The target was the protein component of ribonuclease P from Erysipelothrix sp., part of the enzyme that trims the 5′ ends of precursor tRNAs. The site lay mainly along a helix near its C-terminus, where acidic, basic and aromatic side chains sat close together.

Target sequence: MKKERRIKRADEFQGIIKKRNSELNSKFVIYHVPKQESYARVGVSVGKKLGNAVLRNKVKRQLRMMIQDIYQKSYSFDSVVIVRSKYFKSDYASNKQELNELFDYIEQRRYANAKIK

Starting nanobody: EVQLVESGGGLVQPGGSLRLSCTASGMSSDFFLMGWYRQAPGNQRELAATIFRSGGTIYADSVKGRFTISRDKNTVYLQMNSLKPEDTAVYYCHLVEFLGGGKYREYWGQGTQVTVSS

Co-folded model of the target and the binder:
């Protein structure tokens, strides 16, 4: 995924989380806000309580690989993806499918809500 | 053309249980998600629970731990336990189909009334 589409700054992470617009399933919490650029941006977070630095970096690499395949520039939102503990109870393909579903769900709900306007 | 038929609503005492079902017909391919929204008088329609093709689920905070959504083929069930008067609403079955190219189609059932009253 291109570096410009990554959210890496702590203040940007906190700004998105503070808006408290989130969707969650058993494996992920995704905070989202309207995108600021013409392309959607995404950040990832793995909490310290989930494991040591080696494990957390491994999970971050996995998430970036998933996101490269599934996160669309055309999504109408920027997001922060936070991993929950049940992530570790499933394989890569299952986690990727559920992450993709949650991103597409957020976009679908934003589309449906815009039609109500 | 997809049609959704809900059943299982009714009148129940606080603390009671109901099981809603929704059967989808006319589908030619996989759906993205199915679930329930609910609408109390004077309120906007709001999510109660959703299940994805993968089996993943989303619940509203107000129903977590009390409601369980599940799927058997083209039928989706909502088991509602420990019902409260605040759960009184019309419950609408909901289905989303992806059409490709980032496009979606939503389908809604006719609704089934759930009333929780002493």
């Amino acid at each position: 995924m291109k570096k410009e589409r990554r959210i890496k700054r702590a203040d940007e992470f906190q700004g998105i989380i503070k808006k408290r617009n989130s969707e969650l399933n058993s494996k992920f919490v995704i905070y989202h806000v309207p995108k600021q650029e013409s392309y959607a941006r995404v950040g990832v977070s793995v909490g310290k309580k989930l494991g040591n630095a080696v494990l957390r970096n491994k999970v971050k690499r996995q998430l970036r690989m998933m996101i490269q395949d599934i996160y669309q520039k055309s999504y109408s939102f920027d997001s922060v993806v936070i991993v929950r503990s049940k992530y570790f109870k499933s394989d890569y393909a299952s986690n990727k499918q559920e992450l993709n579903e949650l991103f597409d769900y957020i976009e679908q709900r934003r589309y449906a809500n815009a039609k109500i306007k | 053309e997809v049609q959704l038929v809900e059943s299982g609503g009714g009148l129940v005492q606080p603390g009671g249980s109901l099981r809603l079902s929704c059967t989808a017909s006319g589908m030619s391919s996989d759906f993205f998600l199915m679930g329930w929204y609910r609408q109390a008088p004077g309120n906007q329609r709001e999510l109660a629970a959703t299940i994805f093709r993968s089996g993943g689920t989303i619940y509203a905070d107000s129903v977590k731990g009390r409601f369980t959504i599940s799927r058997d083929k083209n039928t989706v069930y909502l088991q509602m336990n420990s019902l409260k008067p605040e759960d009184t609403a019309v419950y609408y079955c909901h289905l989303v189909e992806f059409l490709g190219g980032g496009k979606y189609r939503e389908y809604w059932g006719q609704g089934t009334q759930v009333t929780v009253s002493s």

Residues were numbered sequentially along each chain, without an antibody numbering scheme. All structures and binding effects were computed, and only experiments could confirm them. Each variant was built on and compared with the template, the best design up to that point.

The first variant, G56N, replaced a CDR2 glycine that only grazed the target's Glu98. It was predicted to weaken binding sharply, and no reliable pose emerged. Glycine fits tight spaces and unusual backbone angles, and either property may have mattered here.

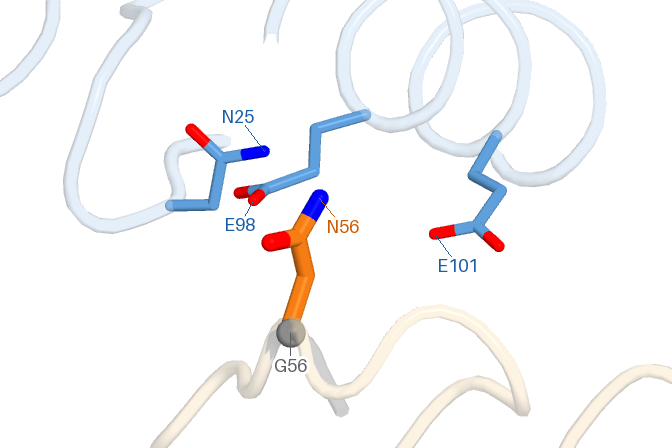
G56N laid onto the template's pose, with the old side chain gray, the new one orange and target Asn25, Glu98 and Glu101 blue. Here and below, any dashes link polar atoms that lie close in one sampled model; only those that persist from model to model count as bonds in the text.

L33Q/S54D/F98M changed all three CDRs. Leu33 had rested on target Tyr105 and Phe98 on target Asp104, while Ser54 had packed against target Gln97 and hydrogen-bonded to target Glu101 through both backbone and side chain. Predicted binding fell steeply, leaving no dependable pose. An aspartate beside Glu101 could have been repelled, though no substitution was isolated.

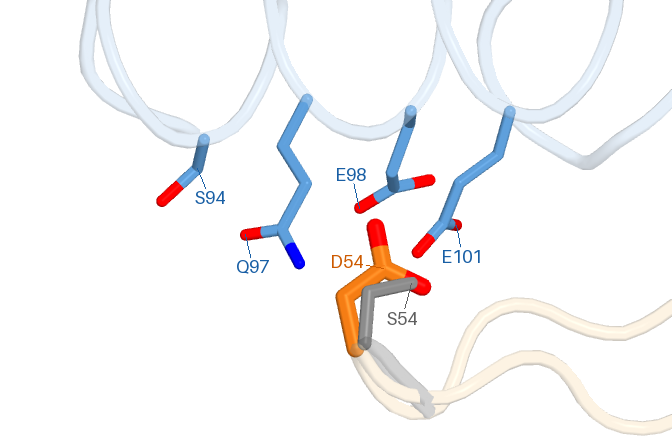
S54D on the template's pose, near target Gln97, Glu98 and Glu101.

I58Y altered a CDR2 isoleucine that lay against target Tyr105. The modelled binding was much weaker, and the nanobody could not be placed with confidence. A long, rigid ring perhaps did not fit where the compact aliphatic chain had.

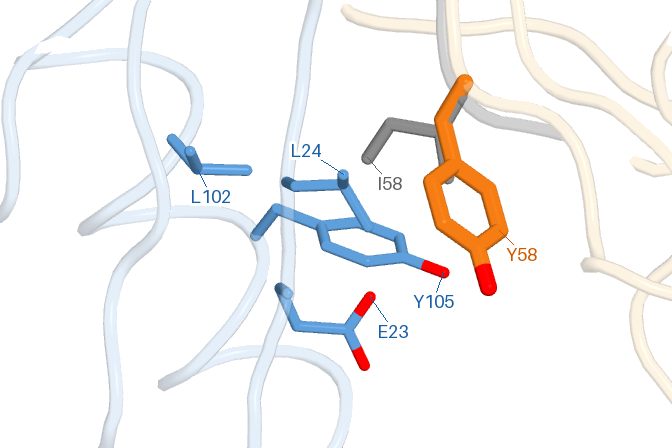
I58Y on the template's pose, near target Leu24, Leu102 and Tyr105.

In R53K/G101L/G102R, the CDR2 arginine had only brushed target Glu101, and neither CDR3 glycine had held a steady contact. This variant was predicted to strengthen binding and became the template. Binder Leu101 packed on target Gln72, while binder Arg102 formed a salt bridge with target Glu107 and a hydrogen bond to the backbone of target Ser74. Lys53 remained marginal, and binder Phe98 lost its packing on target Asp104. The extended reach of CDR3 probably helped, but the gain belonged to the three substitutions together.

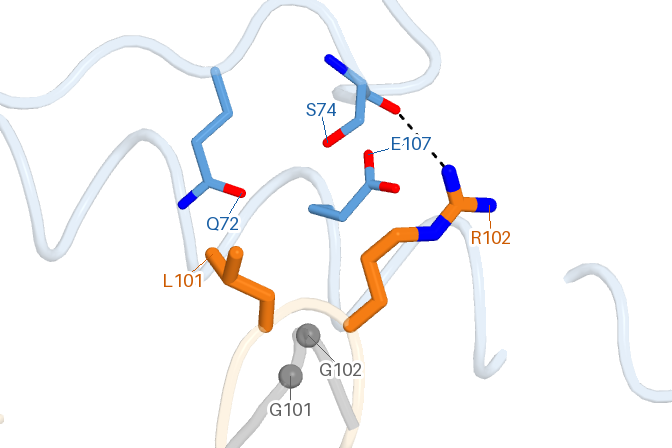
G101L and G102R with target Gln72, Ser74 and Glu107.

R102K exchanged the arginine that linked to target Ser74 and Glu107. Predicted binding was essentially unchanged, so the template stayed. The lysine lost both links and lay against target Gln72, suggesting that those particular bonds were dispensable or that the new packing compensated.

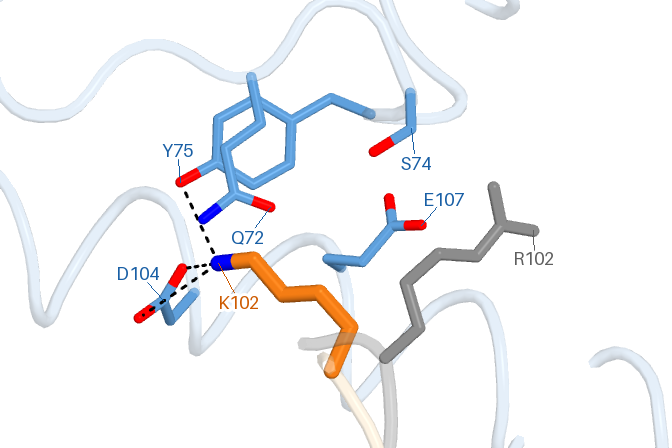
R102K with target Gln72, Ser74 and Glu107.

F52A removed a CDR2 ring that packed on target Glu101 and Tyr105. A large loss of binding was predicted, with no credible pose. A methyl group presumably could not cover the same surface.

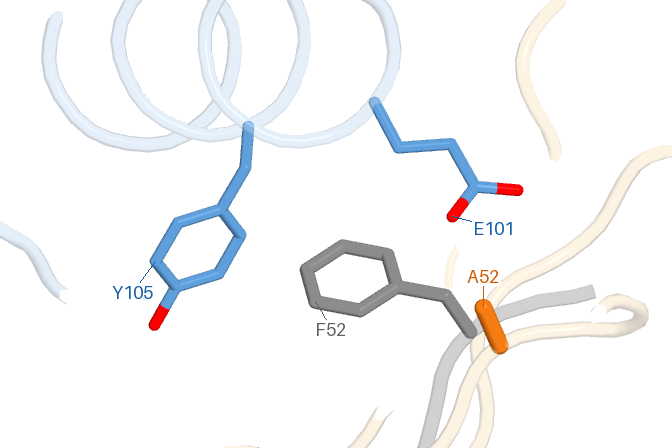
F52A on the template's pose, beside target Glu101 and Tyr105.

F32Y/L101G/R102G added a hydroxyl to a CDR1 ring that contacted target Glu101, Asp104 and Tyr105. It also restored the two glycines, replacing side chains that reached target Gln72, Ser74 and Glu107. The combination was predicted to weaken binding greatly and gave no trustworthy pose. The starting design had docked with those glycines, which cast suspicion on Tyr32 without isolating it.

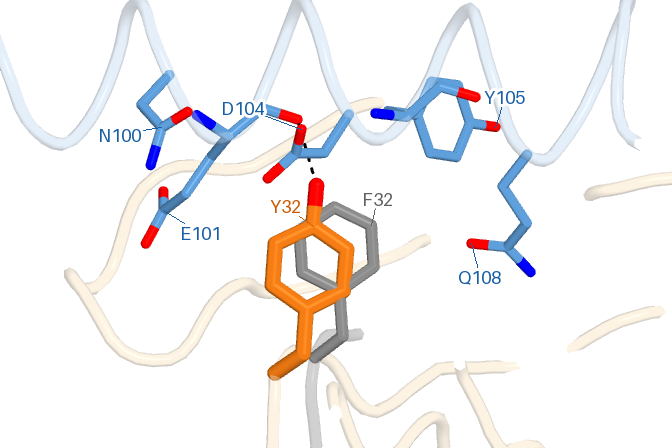
F32Y among target Glu101, Asp104 and Tyr105.

F32L/F52Y/I58Q changed three hydrophobic residues around target Tyr105. Both phenylalanines also touched target Glu101, and Phe32 reached target Asp104. Computed binding was far weaker, and no pose was convincing. A smaller side chain and two more polar ones may together have spoiled the cover over the tyrosine.

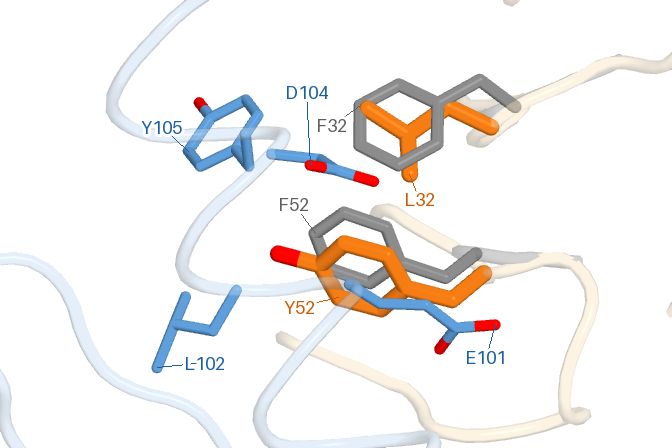
F32L and F52Y with target Glu101, Leu102, Asp104 and Tyr105.

F52A/G56A/T57A put alanines in place of the ring on target Glu101 and Tyr105, the glycine near target Glu98, and a threonine that skimmed target Leu24, Asn25 and Ser26. It was predicted to weaken binding severely. The nanobody docked differently, with Ala52 on target Asp104, Ala56 on target Glu101 and Tyr105, and Ala57 just reaching target Gln108. F52A had been very damaging alone, so little could be learned about the other two.

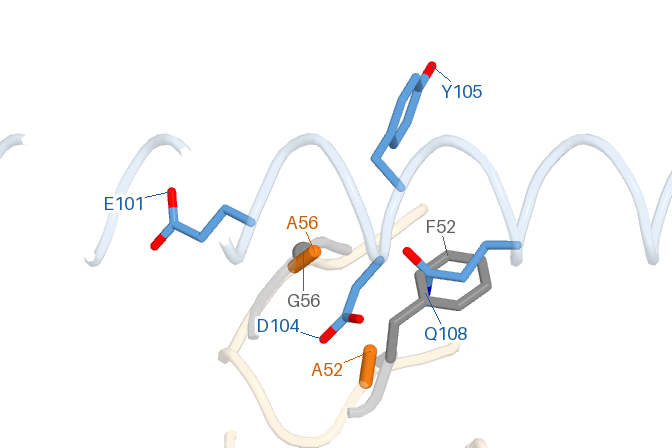
F52A and G56A with target Glu101, Asp104, Tyr105 and Gln108, the template laid onto the variant's pose.

S54V replaced the serine that touched target Gln97 and hydrogen-bonded twice to target Glu101. Binding was expected to be much weaker. The pose shifted, bringing the valine onto target Tyr105. Valine has no hydroxyl to offer a carboxylate, so the original arrangement had probably lost an anchor.

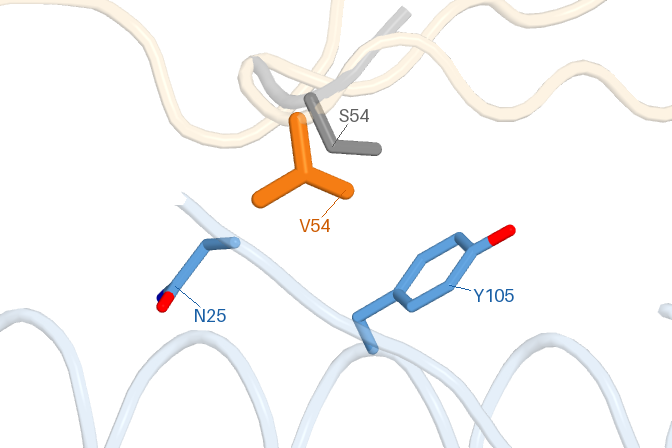
S54V with target Asn25 and Tyr105, the template laid onto the variant's pose.

E106S shortened a CDR3 glutamate that hydrogen-bonded to target Gln108 and formed a salt bridge with target Arg109. This was predicted to weaken binding. The serine made only a glancing contact with Gln108, apparently lacking both the reach and the charge to engage the arginine.

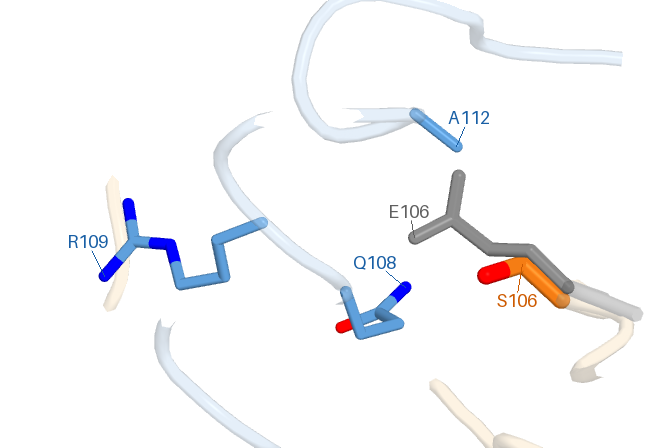
E106S with target Gln108, Arg109 and Ala112.

F32L/S54P/Y104P involved the ring on target Glu101, Asp104 and Tyr105, the serine at target Gln97 and Glu101, and a CDR3 tyrosine. That tyrosine had packed on target Gln108 and hydrogen-bonded to the backbone of target Asp104. Predicted binding dropped heavily. In an altered pose, Leu32 made a backbone hydrogen bond to target Gln108, binder Pro104 lay on target Tyr111, and Pro54 had no stable partner. Proline lacks both a hydroxyl and a backbone NH, a plausible problem at position 54, though the three effects could not be separated.

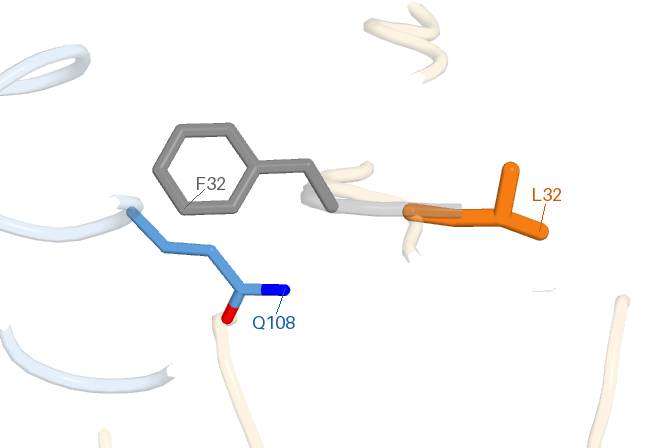
F32L with target Gln108, the template laid onto the variant's pose.

F98A trimmed a CDR3 ring that by then hardly touched target Asp104. It made no appreciable difference to predicted binding and was not kept. The alanine had no lasting contact, binder Tyr104 lost its hydrogen bond to target Asp104, and framework Tyr37 gained one to target Arg109. The ring seemed to contribute little in this template.

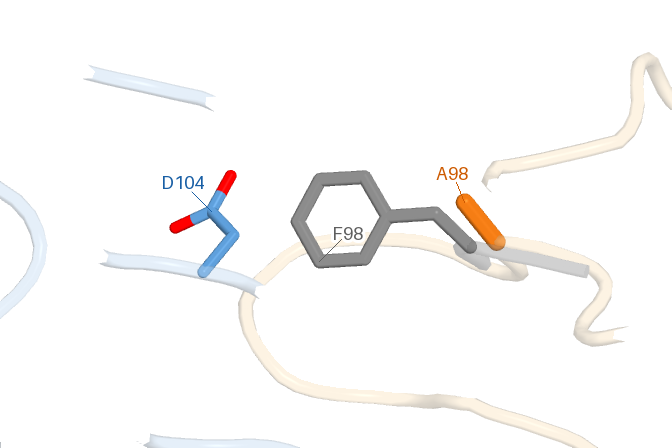
F98A beside target Asp104.

H94S changed a histidine at the base of CDR3 that lightly touched target Arg109. Weaker binding was predicted. The serine made no steady contact, and binder Tyr37 and Tyr104 gained and lost the same bonds as with F98A. The contacts therefore did not explain the decline, although the histidine may have supported the loop.

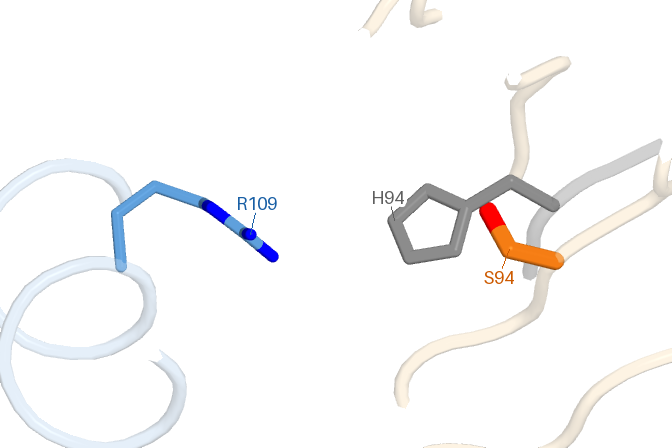
H94S beside target Arg109.

S54L returned to the serine at target Gln97 and Glu101. It was predicted to weaken binding drastically. Like valine, leucine ended up on target Tyr105 in a different pose, reinforcing the inference that this position needed a small hydrogen-bond donor.

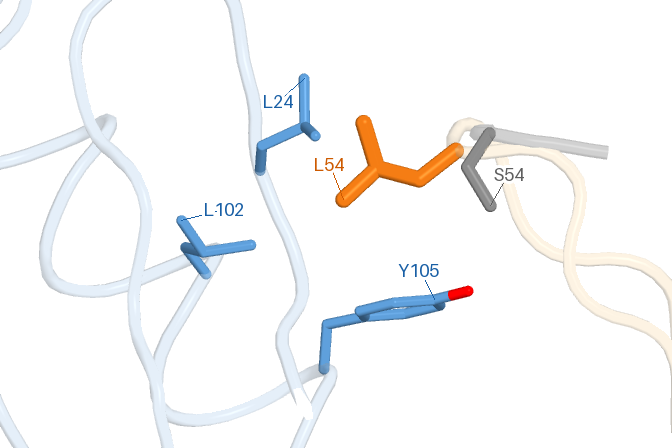
S54L with target Leu24, Leu102 and Tyr105, the template laid onto the variant's pose.

F31N replaced a CDR1 phenylalanine with no consistent target contact. The substitution was predicted to strengthen binding and was carried forward into the template. Asn31 made no steady contact either, but binder Tyr37 hydrogen-bonded to target Arg109, binder Phe98 regained target Asp104, and binder Phe32 lost all three of its contacts. The benefit was probably indirect, perhaps through a reshaped CDR1. The Tyr37 bond was insufficient as an explanation, having also appeared with F98A and H94S.

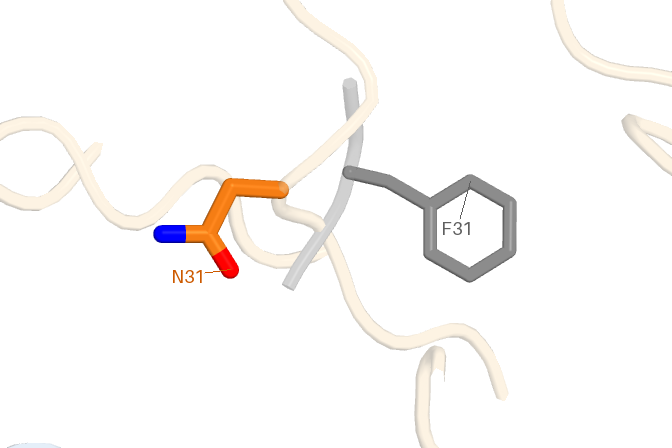
F31N, with no target residue close enough to be drawn.

L33W enlarged the leucine resting on target Tyr105. Modelled binding stayed about level, and the template was retained. The tryptophan spanned target Asp104, Tyr105 and Gln108. Elsewhere, binder Tyr37 packed on target Arg109, binder Thr50 packed on target Tyr105, and binder Tyr104 hydrogen-bonded to target Asp104. There seemed to be room for bulk, but the added contacts brought no evident advantage.

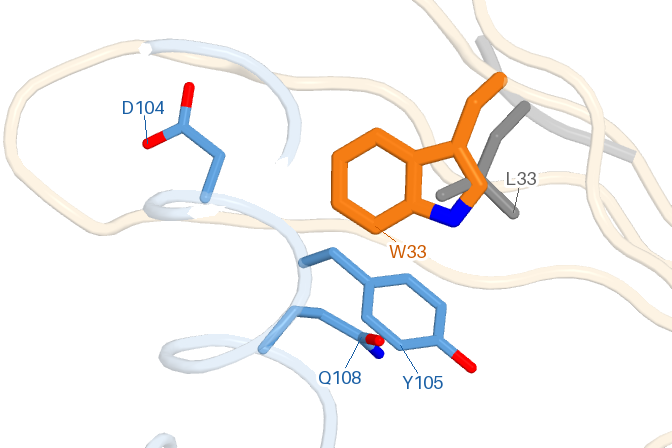
L33W with target Asp104, Tyr105 and Gln108.

F52S replaced the ring that now covered target Glu101, Leu102 and Tyr105. It was predicted to weaken binding substantially, and no reliable pose remained. As with alanine, the likely cause was lost hydrophobic packing.

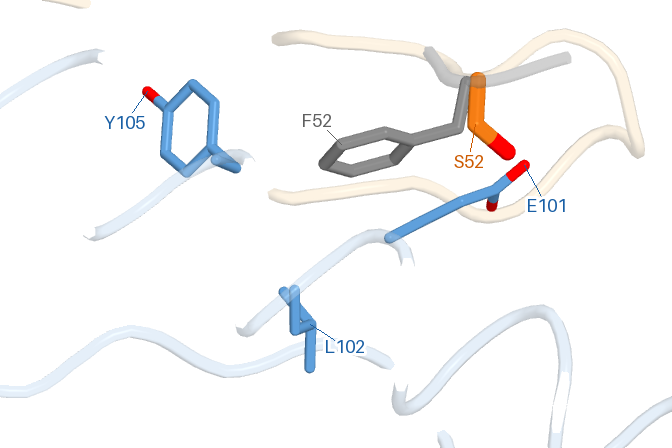
F52S on the template's pose, beside target Glu101, Leu102 and Tyr105.

F52W/G56F/Y104E changed the same ring, the glycine bordering target Glu98, and the tyrosine then lying on target Gln108 and Tyr111. The prediction was for far weaker binding, with no settled pose. Crowding in CDR2 and an added negative charge near the helix's acidic residues were both possible causes, neither tested alone.

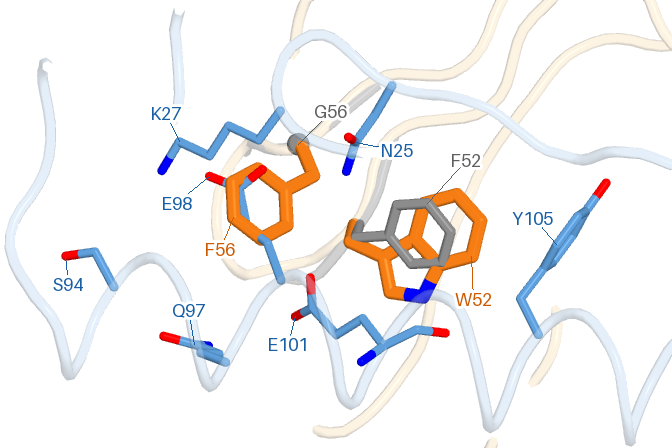
F52W and G56F on the template's pose, near target Glu98, Glu101 and Tyr105.

The best design overall carried F31N/R53K/G101L/G102R. It was predicted to bind far more strongly than the starting nanobody, with a confidently modelled interface.

Final nanobody: EVQLVESGGGLVQPGGSLRLSCTASGMSSDNFLMGWYRQAPGNQRELAATIFKSGGTIYADSVKGRFTISRDKNTVYLQMNSLKPEDTAVYYCHLVEFLGLRKYREYWGQGTQVTVSS

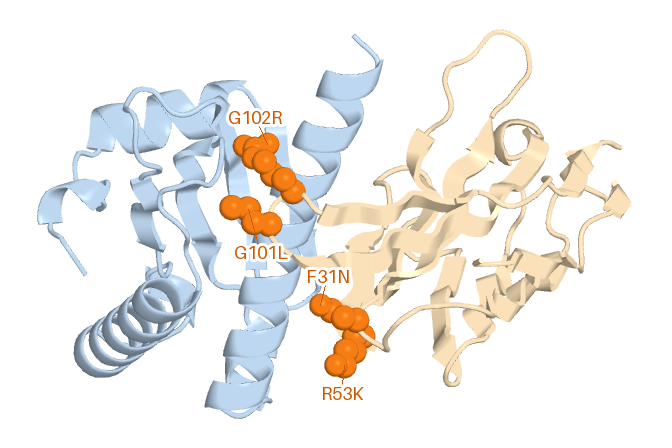
The final complex, with the target pale blue, the binder pale orange and side chains differing from the start shown as orange spheres.

The predictions favored a binder that covered target Tyr105 and neighboring Leu102 with hydrophobic side chains. Binder Phe52 and Ile58 were best left unchanged, while position 33 accepted leucine or tryptophan. Target Glu101 called for a small hydrogen-bond donor, binder Ser54, and nearby Gly56 was never replaced without a predicted loss.

Farther along the helix, binder Val96 and Tyr104 packed on target Gln108, with the tyrosine also reaching target Tyr111. Target Arg109 favored an acidic partner, binder Glu106, and also hydrogen-bonded to binder Tyr37. Binder Arg102 paired with target Glu107, although lysine served equally well without that bridge, and the ring of binder Phe98 appeared optional when tested. Away from direct contact, asparagine was preferred to phenylalanine at binder position 31. The predictions argued against shrinking Phe52, making position 54 hydrophobic, enlarging positions 56 or 58, or cutting His94 or Glu106 back to serine.